# Fitting a minibinder to an archaeal RNA methyltransferase

The surface covered by this 93-residue helical minibinder consisted mostly of loops, with a short stretch of strand, and mixed charged, polar and hydrophobic side chains. It belonged to an archaeal ribosomal RNA large subunit methyltransferase E.

Target sequence: MNSDNSHRHKKDEHYKKAKRQGYRARSAYKLLEIQKKFNIFKRAFYILDIGSNPGSWLQVSIEIAEENLEKYNDNHYHRNEYKIMGVDLNHVSPIEGIKILKMDATSTEFKQEISSHFNDKLDLIISDASIKKSGNKFSDHVKQIQLCYKILDLALEFLKLNGNLVLKSFQGPDFQKLYKDFKKAFNYAKSFKPKASKKKSNELFLVGMKKK

Starting binder: SLEDIRVDADNLIKYIKKKADELDPKTASELIKDLEIVKENLKKENLPKIYKVLKKMLKIIEKEAKKNLTRVTKTIIYVTLDMMDSAKEMMEQ

This is the structural model for those sequences.
């Protein structure tokens, strides 16, 4: 019944796409650049977004996951569904079809939520998470690097073999050690600065493909 | 790329050997044999042969998955599909 759009007025694919076209933040374009360059969403159906507020990366994720349902429409597992979860310390306005949690992504409690929601390994983990800046650049960098390591550890626990990770980081004294450790976990790893990032920002994304 | 397929094949062989107790021994043996054939044909850059062997592998693992769907059988399916996608994209270029 592939022509029943007239019977499904509130679940119409056109309606869903229109809702997603209005991205909540320009950071959506950072993720789109990463996808264009690295194809991190290839066969991605089970997706975790860390640092989701205000939800723009969730909007991109559901849009691409729906495209993946059509693109990878063979009779193999994960072909008829996607599962997307977002998490942030701050509130994220709801998005239909996405489970969003207000909690600490590094907590043991959150690991239980991942297991319960997905009940499987994940295809993709993406993180735009950063610490709240205190005005002390050295302390902020240390805390940000610590956050990055915690997210990397989470990804190593929950990503499938050949799963992908995108991780927001920042240039600074400890970045090279983080990148060296990051590269050990993936068959392919790159650092990338999107054009959508502000030129004076020292943000840099680590893109890990095909977890070992 | 051919390197992508080689990496996937090597990793999948290691994974199958590590998880052998969770697979039918005949299935595990056949998949490893087929993966070695894929690796041999990577040296020859014979993409049609690689794709044909990967399709055979997919049928083998899907038959076992129908009997007992596990994380191991899903993983083997997903990595096999990744290799098939890579081979198909290269043949279309």
């Amino acid at each position: 019944m592939n022509s029943d759009n007239s019977h499904r007025h509130k679940k119409d694919e056109h309606y869903k796409k229109a809702k997603r076209q209005g991205y909540r933040a320009r950071s959506a374009y950072k993720l789109l650049e990463i996808q264009k360059k690295f194809n991190i969403f290839k066969r991605a159906f089970y997706i975790l977004d860390i640092g989701s507020n205000p939800g723009s990366w969730l909007q991109v994720s559901i849009e691409i996951a729906e495209e993946n349902l059509e693109k990878y429409n063979d009779n193999h597992y994960h072909r008829n569904e996607y599962k997307i979860m977002g998490v942030d310390l701050n509130h994220v306005s709801p998005i239909e079809g996405i489970k969003i949690l207000k909690m600490d992504a590094t907590s043991t409690e959150f690991k239980q939520e991942i297991s319960s929601h997905f009940n499987d390994k994940l295809d993709l983990i993406i993180s735009d998470a950063s610490i709240k800046k205190s005005g002390n650049k050295f302390s902020d960098h240390v805390k940000q690097i610590q956050l990055c390591y915690k997210i990397l550890d989470l990804a190593l626990e929950f990503l499938k073999l050949n799963g992908n990770l995108v991780l927001k980081s920042f240039q600074g004294p400890d970045f090279q050690k983080l990148y060296k450790d990051f590269k050990k976990a993936f068959n392919y790893a790159k650092s990338f600065k999107p054009k959508a990032s502000k030129k004076k920002s020292n943000e840099l994304f680590l893109v890990g493909m095909k977890k070992k | 790329s051919l390197e992508d397929i080689r990496v996937d094949a090597d990793n999948l062989i290691k994974y199958i050997k590590k998880k052998a107790d969770e697979l039918d021994p005949k299935t595990a043996s056949e998949l490893i044999k087929d993966l070695e054939i894929v690796k041999e044909n990577l040296k020859k850059e014979n993409l049609p042969k690689i794709y044909k062997v990967l399709k055979k592998m997919l049928k083998i693992i899907e038959k076992e998955a129908k009997k007992n769907l596990t994380r191991v059988t899903k993983t083997i399916i997903y990595v096999t599909l990744d290799m098939m996608d890579s081979a198909k994209e290269m043949m279309e270029q």

Every structure and binding effect here was computed, and none was measured. Each candidate was made by mutating the incumbent, the best binder up to that point, and its mutations were carried forward only if it replaced that design.

## The contact faces of helices 1 and 4

The first candidate, E3D, shortened Glu3 in helix 1, which only grazed the target's Tyr188. Predicted affinity was essentially unchanged, and the starting design remained the incumbent. Asp3 formed a hydrogen bond to Tyr188, but this and small contact shifts elsewhere brought no net benefit.

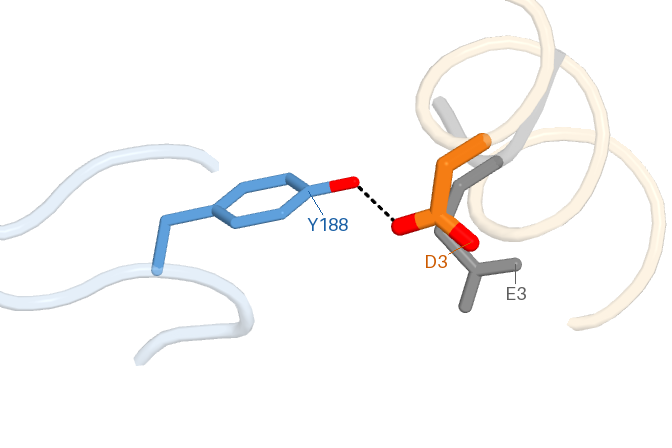
E3D beside target Tyr188, with the old side chain in gray, the new one in orange and the target in blue. Dashes in these pictures mark polar contacts in a single prediction; a bond that most other predictions lack is treated as absent in the text.

D8T+L81N altered both helices. The binder's Asp8 had a hydrogen bond to target Asn162 and a salt bridge to Lys210, while Leu81 in helix 4 rested against target Arg43 and His76. The pair underperformed badly in silico, and no reliable binding pose emerged. Losing either the charge or the hydrophobic contact could have been responsible.

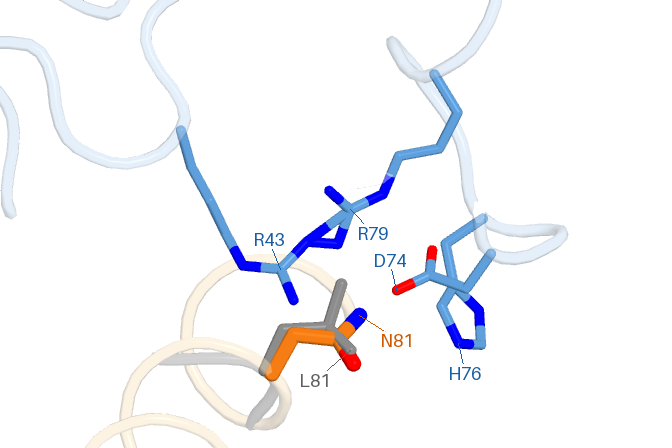
L81N overlaid on the earlier pose, with target Arg43, Asp74, His76 and Arg79.

T75L placed a larger, hydrophobic residue in helix 4, where Thr75 touched the target's Leu161. Predicted affinity was far lower, and the binder could not be placed with confidence. Pairing two leucines is often favorable, but this spot may not have accommodated the extra nonpolar bulk.

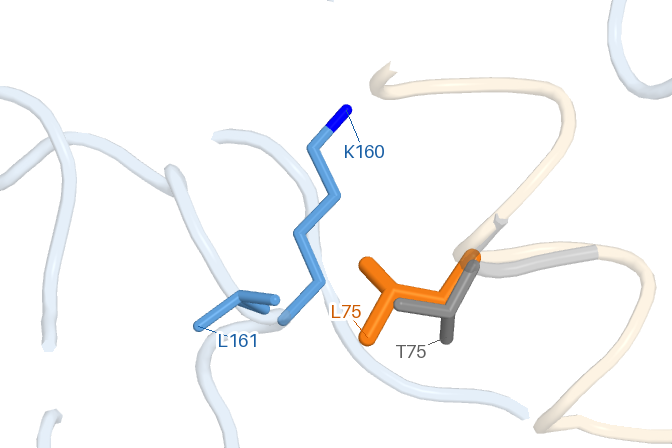
T75L overlaid on the earlier pose, with target Lys160 and Leu161.

R71W replaced a helix 4 arginine that formed a salt bridge with target Asp120 and lay against the like-charged Lys121. The mutation was expected to reduce affinity. Trp71 still contacted both target residues, which suggested that aromatic packing and relief from repulsion did not repay the lost salt bridge.

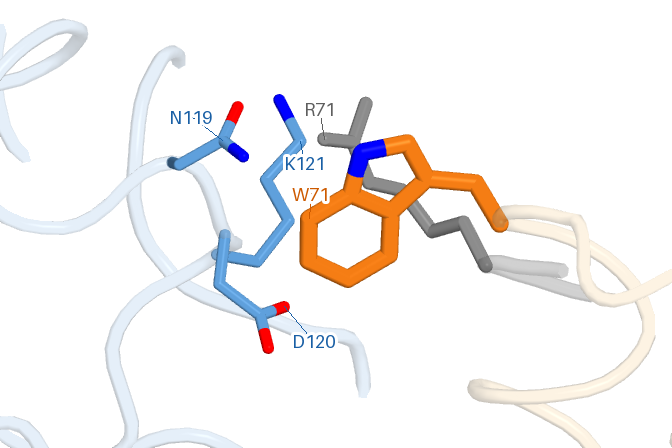
R71W with target Asn119, Asp120 and Lys121.

D4E added a methylene group to Asp4 in helix 1, which leaned on target Tyr188 and hydrogen-bonded to it. This candidate underperformed in silico, and its pose was uncertain. Since the charge was preserved, the reach of the side chain probably mattered.

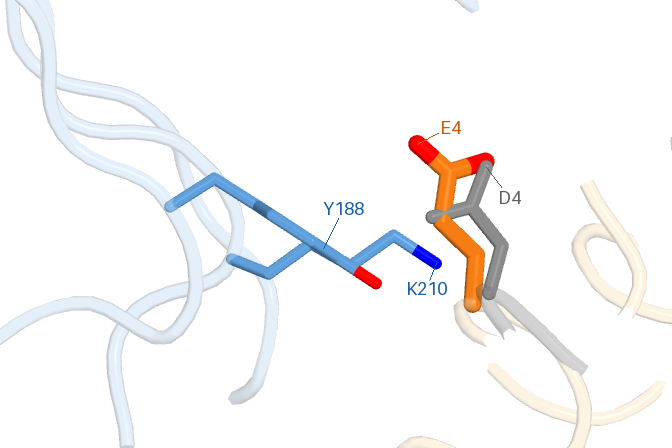
D4E overlaid on the earlier pose, with target Tyr188 and Lys210.

N11Q+V53T lengthened Asn11 in helix 1, which brushed target Asn162 and Asn187, and put a hydroxyl at position 53 in helix 3, where valine had no lasting target contact. The combination was predicted to diminish binding sharply. With no dependable pose, the contacts could not explain the loss or assign it to either mutation.

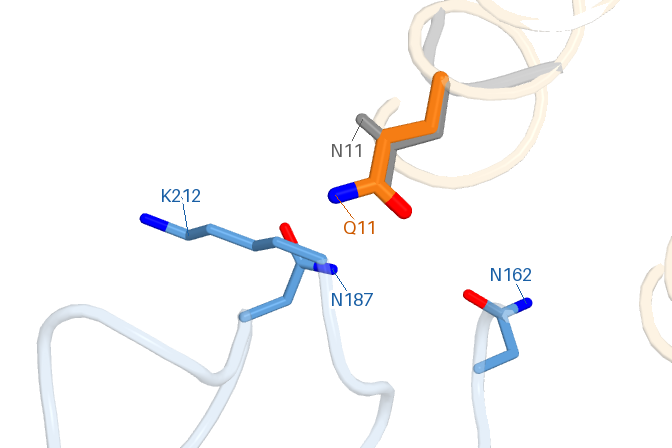
N11Q overlaid on the earlier pose, with target Asn162, Asn187 and Lys212.

D8N turned the acid that engaged target Asn162 and Lys210 into an amide. The modelled interface deteriorated severely, leaving no trustworthy pose. Asparagine has nearly the shape of aspartate and can still hydrogen-bond, so the missing charge opposite Lys210 was the likeliest cause.

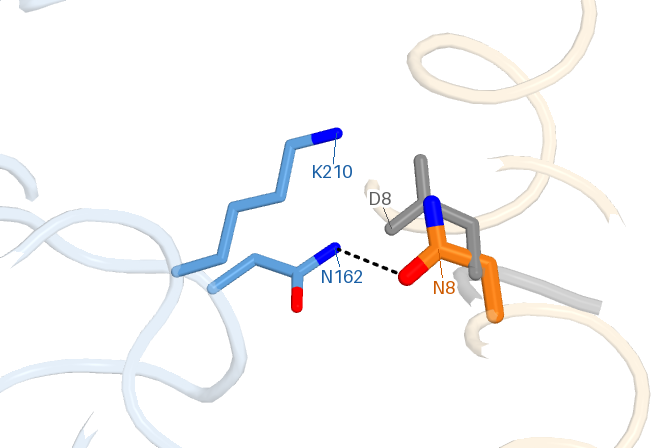
D8N with target Asn162 and Lys210.

## The His76 loop and neighboring charges on the target

E62I+D82G removed two acids. Glu62 in helix 3 lay against target His76 and hydrogen-bonded to it, whereas Asp82 in helix 4 only skimmed target Lys42, Arg43 and Asn162. Predicted affinity was much lower, and the binder's position was unresolved. Isoleucine may have suited His76 poorly, or glycine may have loosened helix 4.

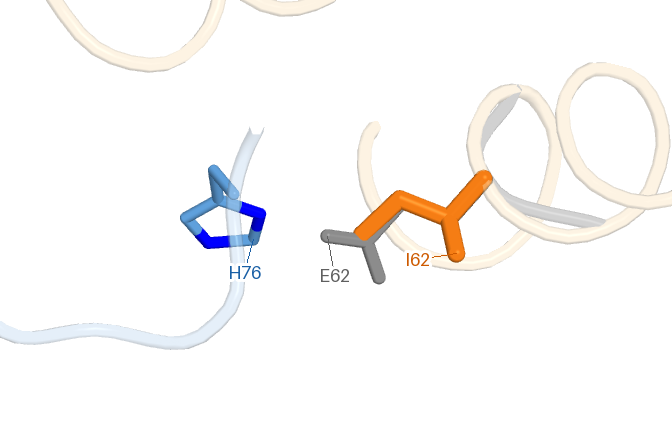
E62I overlaid on the earlier pose, with target His76.

R71E reversed the charge of the arginine beside target Asp120 and Lys121. It was expected to reduce affinity greatly, and it yielded no credible pose. Repulsion from Asp120 plausibly outweighed any attraction to Lys121. Together with R71W, this suggested an order of preference: positive, then neutral, then negative.

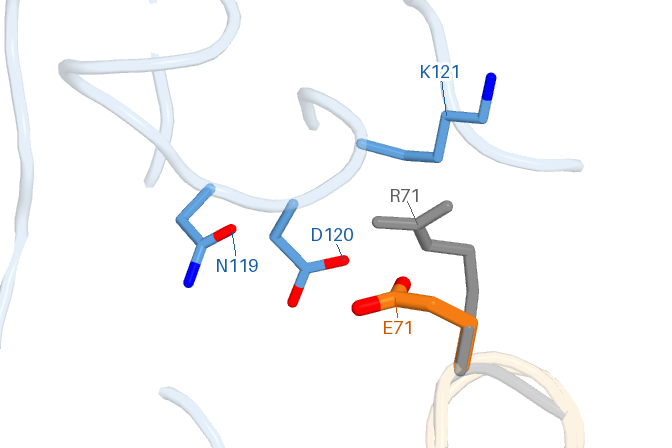
R71E overlaid on the earlier pose, with target Asn119, Asp120 and Lys121.

L81K introduced a positive charge where Leu81 met target Arg43 and His76. The candidate underperformed by a wide margin in silico, with no well-defined complex. Lysine may have repelled Arg43, and a need for a nonpolar side chain would also fit the earlier candidate containing L81N.

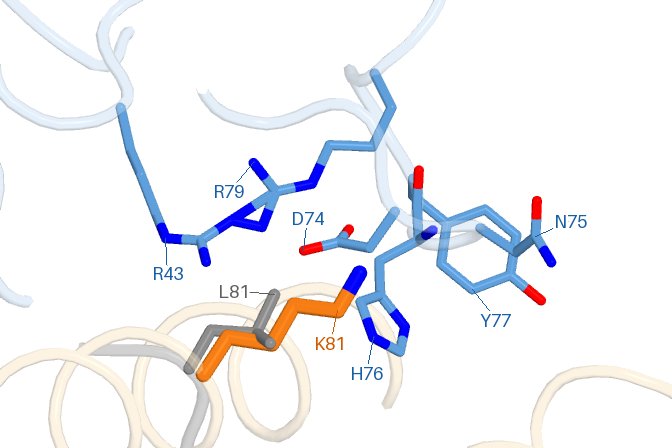
L81K overlaid on the earlier pose, with target Arg43, Asp74, Asn75, His76, Tyr77 and Arg79.

E3D+E62D shortened both Glu3, at the fringe of target Tyr188, and Glu62, the hydrogen-bond partner of target His76. The pair outperformed the starting design in silico and became the incumbent. Asp3 again bonded to Tyr188, while Asp62 stayed against His76 without the hydrogen bond. Because E3D alone had been neutral, the gain probably came from E62D or from the combination, although the contacts did not reveal why.

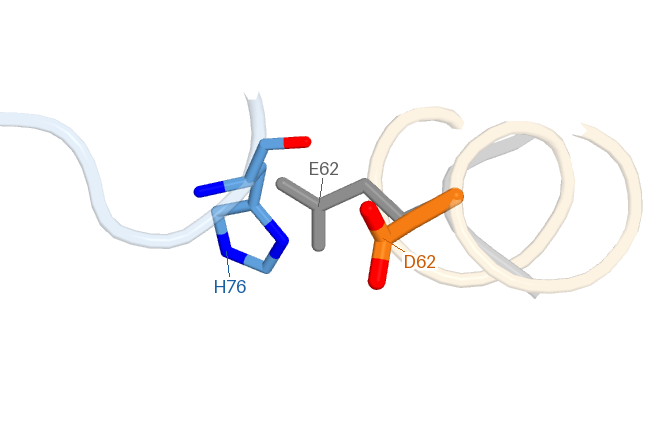
E62D with target His76.

## Around the target's Leu161, Asn162 and Lys42

Y15Q+Y78H replaced two binder tyrosines. Tyr15 in helix 1 rested on target Leu161, and Tyr78 in helix 4 both contacted and hydrogen-bonded to target Tyr77 and Arg79. The modelled interface deteriorated drastically, and no pose could be trusted. One or both large rings probably supplied packing that the smaller residues could not.

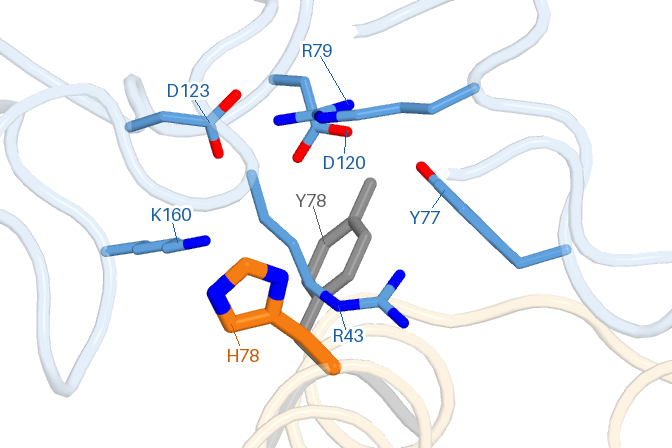
Y78H overlaid on the earlier pose, with target Arg43, Tyr77, Arg79, Asp120, Asp123 and Lys160.

D82Y+D85E changed the later turns of helix 4. Asp82 had only marginal contact with target Lys42, Arg43 and Asn162, while Asp85 lay against Lys42 and formed a salt bridge with Arg43. The pair was predicted to diminish binding heavily and gave no reliable placement. Crowding by tyrosine or a displaced salt bridge could each have contributed.

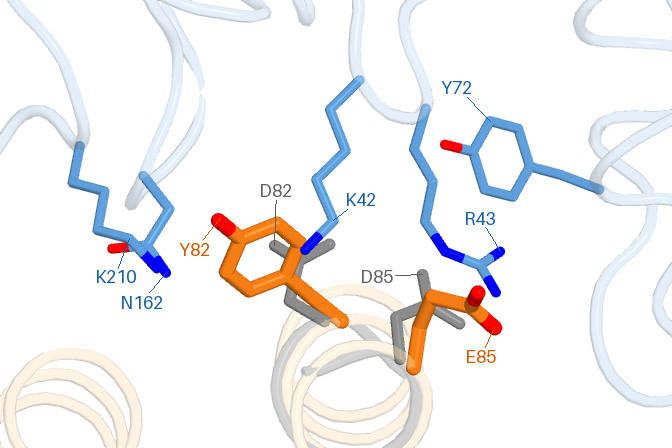
D82Y and D85E overlaid on the earlier pose, with target Lys42, Arg43, Tyr72, Asn162 and Lys210.

T75D put an acid in place of the threonine touching target Leu161. Predicted affinity was far higher, and this candidate took over as the incumbent. Asp75 kept the Leu161 contact. Farther along the helix, Asp85 reached target Tyr72 and Ser86 hydrogen-bonded to target Lys42. The local contacts did not explain so large a gain. An acid may have suited the lysine-rich surroundings in a way that leucine had not, but no salt bridge from Asp75 appeared.

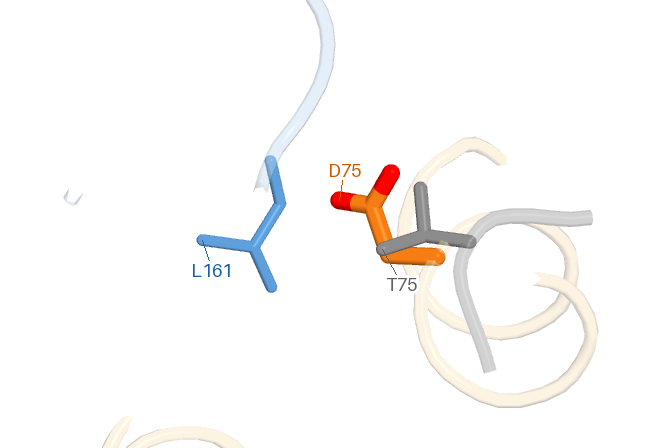
T75D with target Leu161.

D62E+K74Q restored glutamate at position 62, where aspartate now touched target Tyr77, and neutralized the helix 4 lysine that paired with target Asp120. It underperformed severely in silico. Glu62 hardly reached target His76, Gln74 made only glancing contact with Asp120, and binder Asp85 lost its contact with target Tyr72. The broken salt bridge was a plausible cause, though its effect could not be separated from that of D62E.

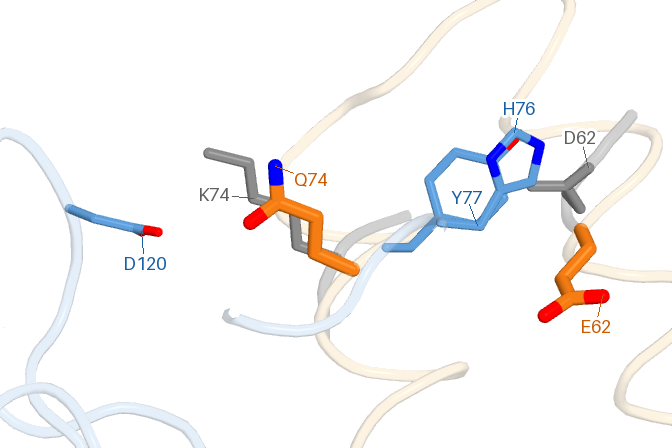
D62E and K74Q with target His76, Tyr77 and Asp120.

N11Q was then tried alone, in an incumbent whose Asn11 hydrogen-bonded to target Asn187. The modelled interface improved, and the mutation was kept. Gln11 bonded to both Asn162 and Asn187 of the target and lay against Leu161, while binder Ile77 and Leu81 gained contact with target His76. The longer amide apparently bridged loop and strand. The earlier loss with N11Q+V53T might therefore have reflected V53T, or the absence of the mutations adopted since.

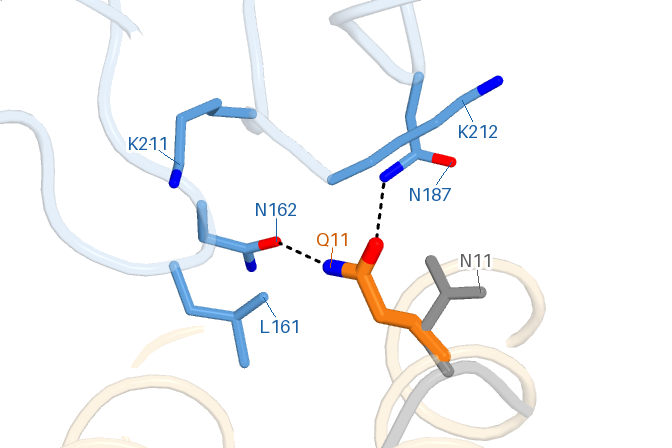
N11Q with target Leu161, Asn162, Asn187, Lys211 and Lys212.

D62E+D82Q lengthened Asp62, which sat against target His76, and swapped an amide for Asp82, by now hydrogen-bonded to target Asn162. Predicted affinity was lower. Yet Glu62 gained a hydrogen bond to His76, Gln82 kept the one to Asn162, and binder Tyr78 added contacts with target Arg43 and Lys160. The contacts thus did not account for the decline, which might have come from the extra length at 62 or the lost charge at 82.

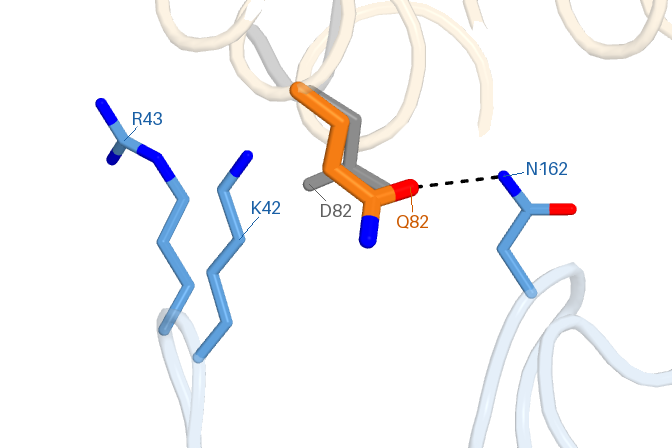
D82Q with target Lys42, Arg43 and Asn162.

V79E+D85L moved a negative charge along helix 4. Val79 nestled against target Leu161 and Asn162, while Asp85 touched target Lys42 and paired with Arg43. The mutations were expected to reduce affinity steeply, and the binding pose became uncertain. Burying an acid beside Leu161 and giving up the salt bridge were both plausible penalties.

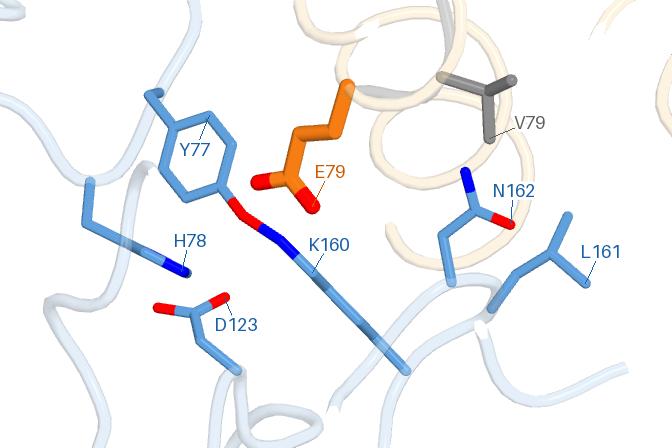
V79E overlaid on the earlier pose, with target Tyr77, His78, Asp123, Lys160, Leu161 and Asn162.

## The whole interface

The best design carried E3D+N11Q+E62D+T75D. It far outperformed the starting binder in silico, and its interface was modelled with confidence.

Final binder: SLDDIRVDADQLIKYIKKKADELDPKTASELIKDLEIVKENLKKENLPKIYKVLKKMLKIIDKEAKKNLTRVTKDIIYVTLDMMDSAKEMMEQ

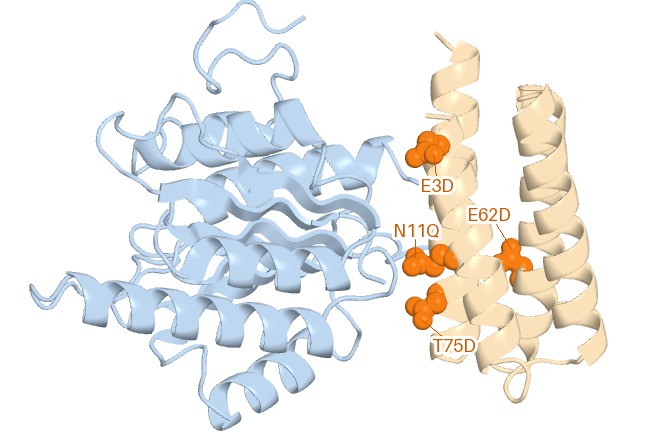
The final complex, with the target in pale blue, the binder in pale orange and the side chains that differ from the start as orange spheres.

In helix 1, the predictions favored a short acid at position 4 for target Tyr188, a negative charge at 8 for target Lys210, and glutamine at 11 to span target Asn162 and Asn187. Either acid served at position 3. In helix 3, they leaned toward aspartate over glutamate at 62, beside target His76, although that position was never mutated alone.

In helix 4, they favored a positive charge at 71 facing target Asp120, aspartate at 75 beside target Leu161, and a nonpolar side chain at 81 against target Arg43 and His76. Paired mutations gave less direct support for keeping the binder's salt bridges from Lys74 and Asp85, its acid at 82, and its packing through Tyr15, Tyr78 and Val79.

The predictions argued against neutralizing binder Asp8, removing or reversing the charge of Arg71, lengthening Asp4, and placing leucine at 75 or lysine at 81. Overall, they favored well-matched charges and polar side chains of suitable reach, arranged around the existing nonpolar contacts.